A small helical binder has to hold a protein surface where greasy and aromatic side chains lie among charged and polar ones, covering the former without stranding the latter away from water. The target here is a bacterial ABM domain-containing protein, and the starting design is a minibinder of 87 residues. All structures are computed, as is every judgment that an edit raises, lowers or preserves binding; nothing is measured.

Target: MPHILEMPCFKIKDGVSEADFLRAHEKFNREFMSKQKGYVSHSLIRNGAKWFDVAVWDSVASKQKAYIDIYKYDGIEEYMSFIDQEGTDDDIPLYTVVTTY

Starting design: MRFYFAIFSDKFNPKAVEKIYEWVRKLMDMLEDEKFEVFFDKEDVEDLIKFFLKRLDRLKENASEDDRKEISEAQDELKEFLEELNE

Backbone model:
Amino acid sequence: MPHILEMPCFKIKDGVSEADFLRAHEKFNREFMSKQKGYVSHSLIRNGAKWFDVAVWDSVASKQKAYIDIYKYDGIEEYMSFIDQEGTDDDIPLYTVVTTY
Amino acid sequence: MRFYFAIFSDKFNPKAVEKIYEWVRKLMDMLEDEKFEVFFDKEDVEDLIKFFLKRLDRLKENASEDDRKEISEAQDELKEFLEELNE
């Protein structure tokens, strides 16, 4: 089964510390994302004020289960508090990873 | 993920609540359709809906009259999903 990739685009709220956001993102990955069944990789990238949270899963089913369980992560409210809802895309396409070298 | 992000904030967002409803309907449909490989079950969806109901109660405490009404309507729809799952 091919891996799948998602990369939601967002902005962080005006006036929040980027260092604090990055610390919360690292904690979110360490304490939740990296422990999920089917987790492959997680990269945070940016272009100016736009951030892209690139996640690769070994299957759609694995991604769906992780999304269902995300509310159970104790730090989810803190992490989401950094993110500007107005700057977040409504629809997030899934990509098939055809090849990785 | 935008609809998730709104439900975890202190601010009511009717678009996010609508998306949560659509997502829950999709999850329930996936449980019924053999063509989907799923790693979740009926109990996972029930627990998720219960979480959303609790979160909406919290948002309703400080909401305007109009927002409280809209939140209550969304909660009623989510409760109908719970009834459907337990049939």

Each step edits the parent, the best design so far. Edited positions always belong to the binder.

Step 1 is A6T/D44S/F51H/R58Y. In the parent, A6 grazes target Q85, D44 sits near the like-charged target D69, F51 rests on target Y71, and R58 forms a salt bridge with target E77. Engineered into the parent, the set is predicted to loosen binding. S44 removes the charge repulsion and H51 still meets Y71, but T6 and Y58 find no steady partner. The lost salt bridge and the more polar ring at 51 may outweigh the relief at 44.

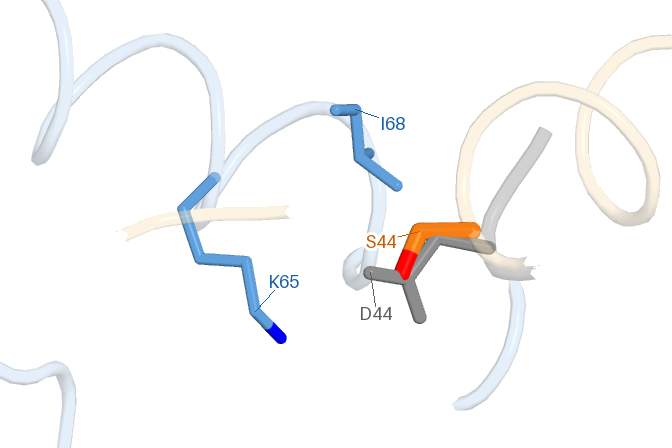
D44S near target K65 and I68, with the old side chain gray, the new one orange and target residues blue, as in all close-ups. Only one of the repeated predictions is pictured each time, with dashes for its possible hydrogen bonds; a bond that most other predictions lack is treated as absent in the text.

Step 2 is F8T, in the first helix, where the phenyl ring lies against target Y71, I76, E77 and M80. This form is predicted to perform worse than the parent. T8 keeps I76, E77 and M80 but falls short of Y71. A small, partly polar side chain probably fills this largely hydrophobic patch less well than a ring.

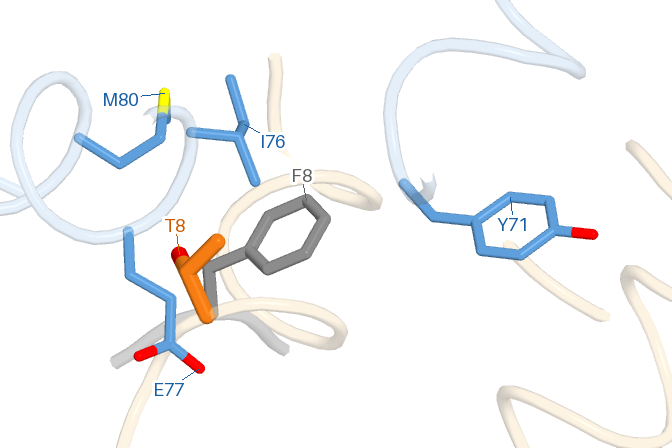
F8T with target Y71, I76, E77 and M80.

Step 3 is F8I/L27M/E37Q/D44S. F8 and D44 start as before, L27 leans on target I68, and E37 skims target A61. With these in place, the modelled binder holds the target far worse. I8 misses Y71, M27 keeps I68, Q37 has no steady contact, and S44 just reaches I68. Given step 2, the missing ring is a likely contributor, though the other edits may share the cost.

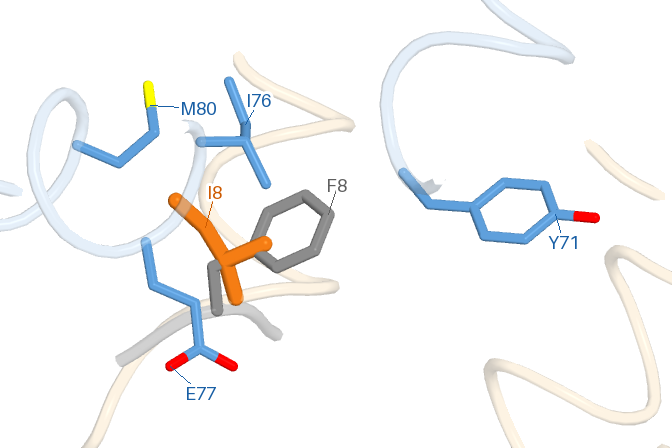
F8I with target Y71, I76, E77 and M80.

Step 4 is F3A/F5L/F8Y/F52L. F3 and F52 have no steady target contact, F5 covers target M80, I83 and T88, and F8 occupies its usual patch. Put simply, the set is predicted to make the binder stick more tightly, and it becomes the parent. L5 retains the contacts of F5 and adds a backbone hydrogen bond to target Q85. Y8 lies on I76, E77 and M80, without Y71 in this model, so ring bulk may matter more than that particular contact. A3 and L52 remain off the interface. Elsewhere, binder Y4 gains hydrogen bonds to the target backbone at I68 and Y71, and binder D10 pairs with target K13. The first helix may be seated better, but no one edit can take the credit.

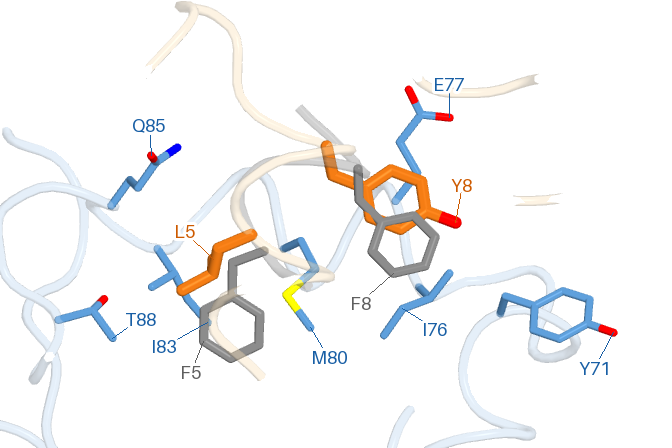
F8Y and F5L with target Y71, I76, E77, M80, I83, Q85 and T88.

Step 5 is K19E/E37M/F51K/R55H. K19 lies at the edge of target D90 and D91, E37 skims A61, F51 rests on Y71, and R55 pairs with E77. There is reason to expect much weaker binding. E19 puts negative charge beside D90, M37 and H55 lack steady partners, and K51 offers Y71 a flexible chain in place of a ring. Removing positive charge near the target's acids plausibly explains part of the drop.

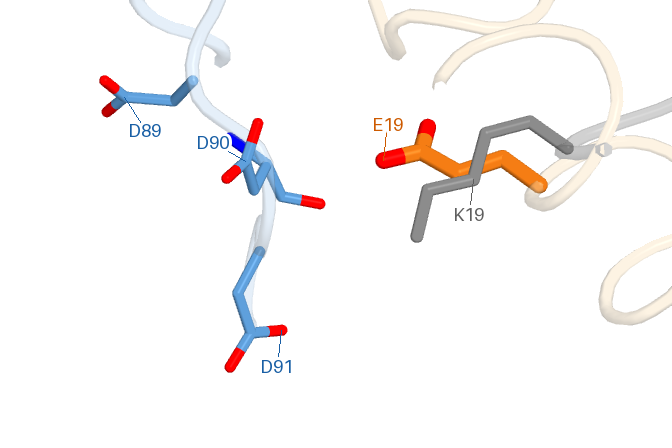
K19E with target D89, D90 and D91.

Step 6 is M30Q, in the second helix, where methionine lies against target Q64. Built into the parent, the edit tightens predicted binding and is carried forward. Q30 hydrogen-bonds to Q64, and an amide probably suits this polar neighbor better than a thioether does. The binder's N-terminus also rearranges: M1 gains a backbone hydrogen bond with target C9 and contacts with I83 and T88, while binder R2 and Y4 give up some polar contacts. The benefit may therefore not be purely local.

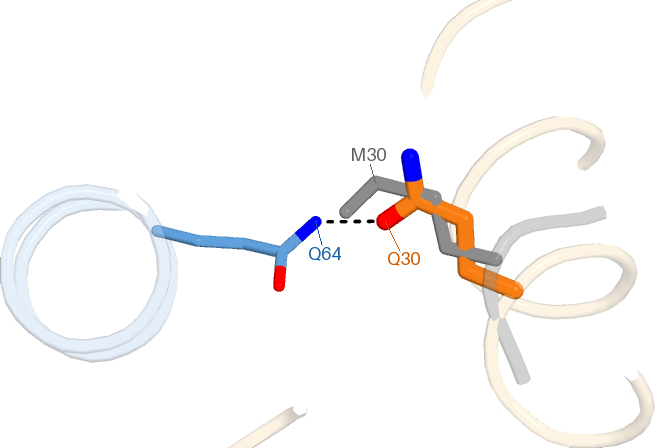
M30Q with target Q64.

Step 7 is F39D, at a loop residue that covers target A61, S62 and K65. Against the target, this form is computed to do worse than the parent. D39 gains a salt bridge with target K37 and keeps A61 and K65, but loses S62. An exposed ion pair apparently does not repay the loss of a broad nonpolar face.

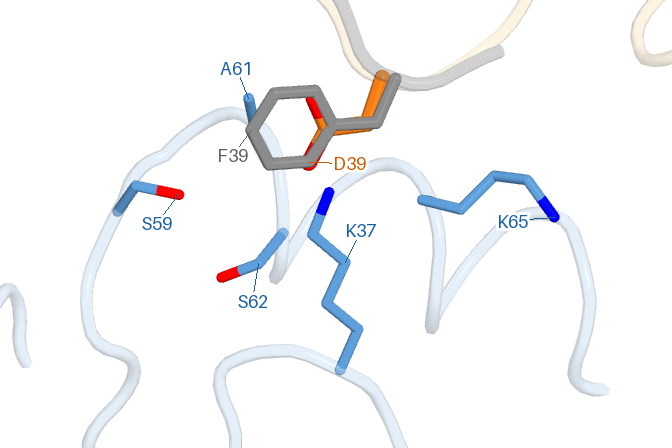
F39D with target K37, S59, A61, S62 and K65.

Step 8 is A6L, where alanine sits against target Q85. With it, the binder plausibly binds about the same in the model, and the parent stays. L6 reaches target M80 and T88 as well, while binder M1 loses its backbone hydrogen bond with target D89. The position seems to have room for bulk without needing it.

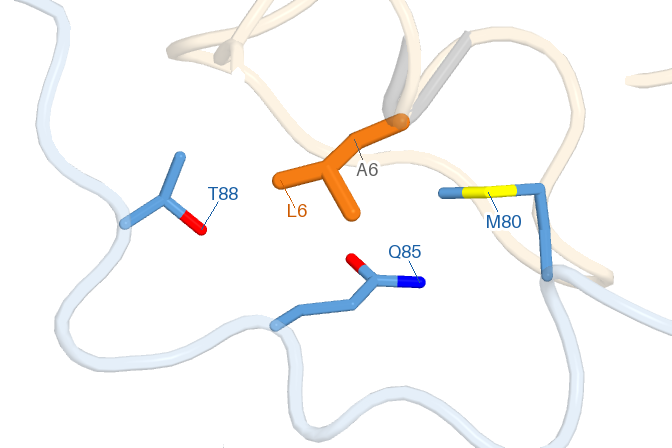
A6L with target M80, Q85 and T88.

Step 9 is Y4S, replacing a ring that lies on target Y67. The binder is predicted to stick less tightly. S4 hardly reaches Y67, and binder M1 loses its backbone hydrogen bonds with C9 and D89. The aromatic pairing likely helps hold the start of the first helix in place.

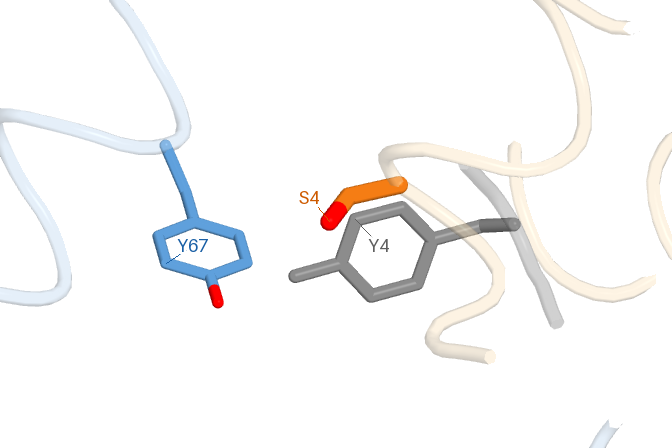
Y4S with target Y67.

Step 10 is F51I, at the third helix's contact with target Y71. Binding is expected to be weaker. I51 still touches Y71, while binder Y4 and L5 come away from Y67. Hydrophobicity alone seems insufficient here; a flat phenyl ring may match the tyrosine better than a branched chain.

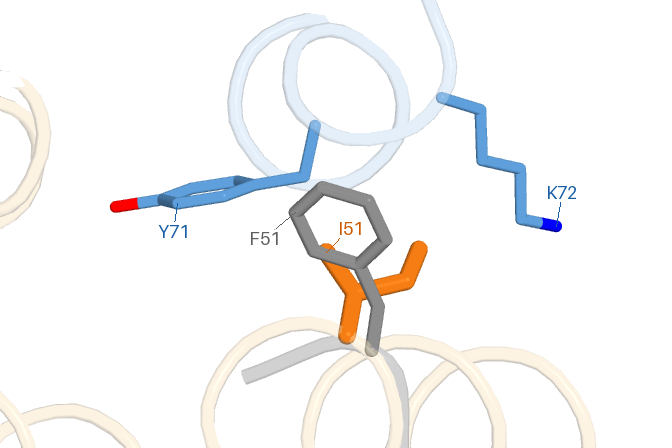
F51I with target Y71 and K72.

Step 11 is D47W, at an aspartate that only brushes target Y71. Introduced into the parent, it loosens modelled binding. W47 lies on target Y71 and K72, but binder L5 leaves Y67 and M1 loses its bond with D89. The indole may disturb the packing around Y71, though the contacts do not settle the cause.

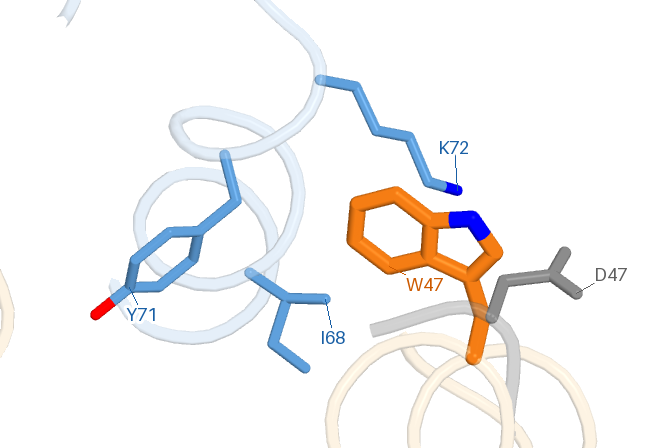
D47W with target I68, Y71 and K72.

Step 12 is A6N/F39N/L48E/R58I. The old residues meet target Q85, the A61/S62/K65 patch, Y71 and E77, respectively. This form is predicted to perform far worse than the parent. N6 keeps Q85, but N39 loses S62, E48 only grazes I68 and Y71, and I58 cannot pair with E77. Polar groups replacing hydrophobic cover, together with the broken salt bridge, probably add up.

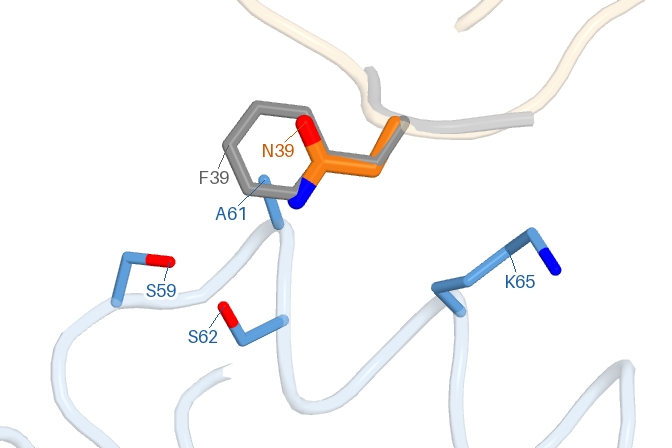
F39N with target S59, A61, S62 and K65.

Step 13 is V38I, at a loop residue in slight contact with target A61 and Q64. Predicted binding is about the same, and the edit is not kept. I38 touches the same residues just as lightly, so the extra carbon presumably buries little.

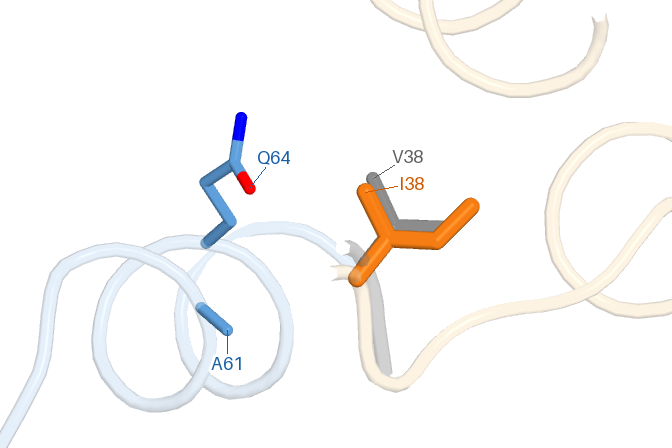
V38I with target A61 and Q64.

Step 14 is F39R, again replacing the ring over target A61, S62 and K65. Put simply, the modelled binder sticks less tightly. R39 keeps A61 and hydrogen-bonds to S62, but leaves K65 and lies against the like-charged target K37. Since either charge lowers the prediction here, the common cause is more likely the missing phenyl ring.

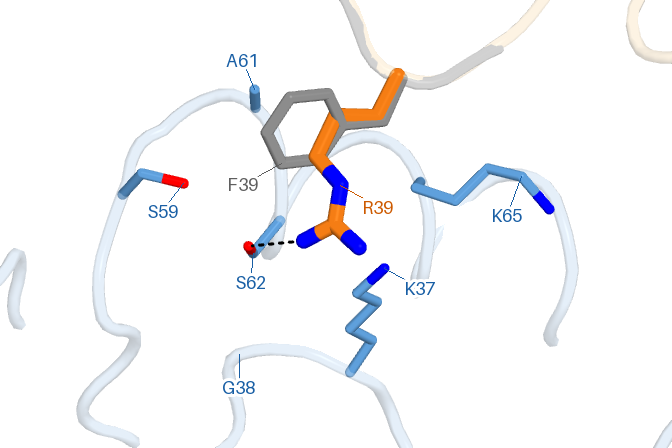
F39R with target K37, G38, S59, A61, S62 and K65.

Step 15 is Y4R/L5V/E37D/L48Y. Y4 lies on target Y67, L5 in this parent spans Y67, I70 and M80, E37 skims target M1 and A61, and L48 meets Y71. There is reason to expect far weaker binding. R4 keeps Y67 and pairs with target E6, but approaches the positive target K63. V5 moves to I83 and Q85, D37 stays peripheral, and Y48 touches both I68 and Y71. Losing the ring at 4 and the reach of leucine at 5 may unseat the first helix.

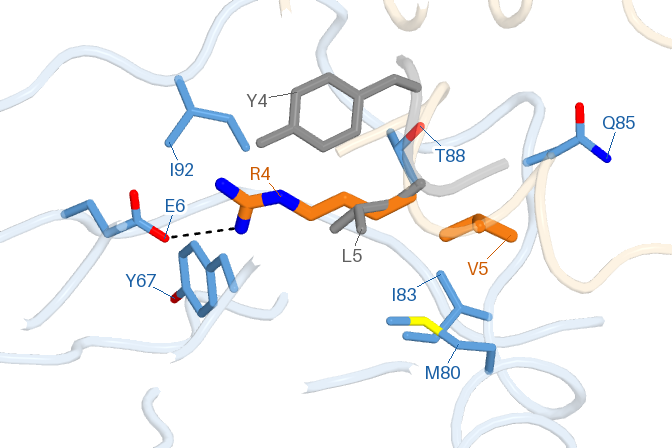
L5V and Y4R, with the old binder laid onto the new pose, beside target E6, Y67, M80, I83, Q85, T88 and I92.

Step 16 is M1F/Y8G/K15H/E37W. Binder M1 makes backbone hydrogen bonds with target C9 and D89 and nestles against M80, I83 and T88. Y8 here covers target I70, Y71 and I76, K15 grazes T88, and E37 is marginal as before. Engineered into the parent, the set is predicted to loosen binding greatly, and the pose shifts. F1 contacts target P8, F10, M80, T88 and I92 but lacks the backbone bonds. H15 hydrogen-bonds to D90, W37 finds no steady partner, and G8 scarcely reaches E77 and M80. Glycine removes the ring and favors helices poorly, making it a likely, though not isolated, cause.

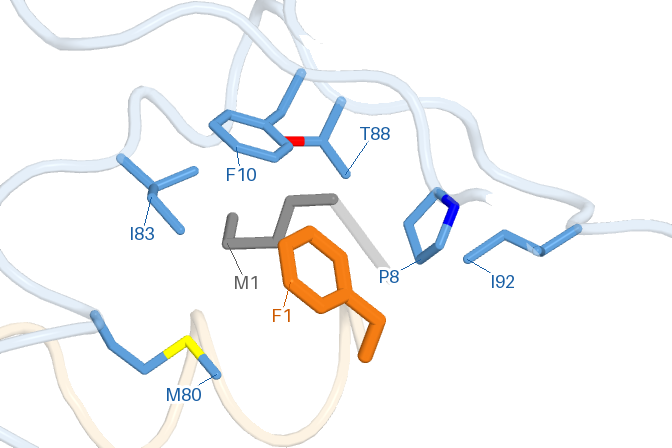
M1F, with the old binder laid onto the new pose, beside target P8, F10, M80, I83, T88 and I92.

The best design is the one from step 6, carrying F3A/F5L/F8Y/M30Q/F52L. It is predicted to bind better than the start, with a confidently modelled interface.

Final design: MRAYLAIYSDKFNPKAVEKIYEWVRKLMDQLEDEKFEVFFDKEDVEDLIKFLLKRLDRLKENASEDDRKEISEAQDELKEFLEELNE

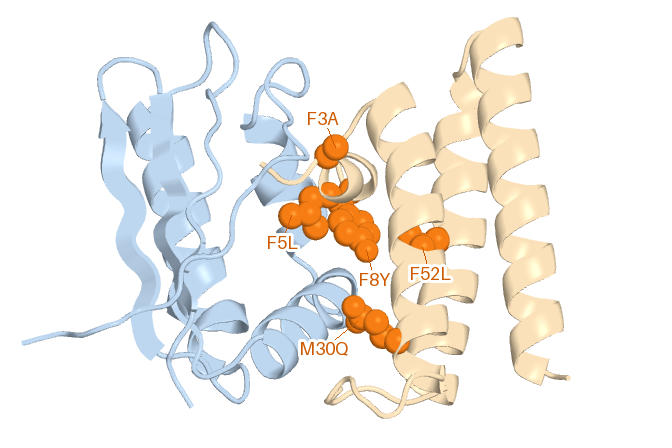
The whole final complex, with the target pale blue, the binder pale orange and side chains that differ from the start as orange spheres.

The predictions favor a binder that covers the target's Y67, I68, I70, Y71, I76 and M80 with rings and sizeable hydrophobic side chains. Single edits support aromatic residues at binder position 4 against Y67, at 8 near I76, at 51 against Y71, and at 39 over A61, S62 and K65. Binder L5, W23, L27, F40 and L48 complete this cover, with M1 tucked in by its backbone, though none is tested alone.

Around that core, the predictions favor glutamine at 30 facing target Q64 and, on the weaker evidence of combined edits, arginines at 55 and 58 facing E77 and no acid at 19 beside D90. Modest added bulk at 6 or 38 is tolerated without computed gain. The changes to avoid are shrinking the interface rings, trading F39 for a charge, and placing tryptophan at 47, even when the replacement makes a new contact.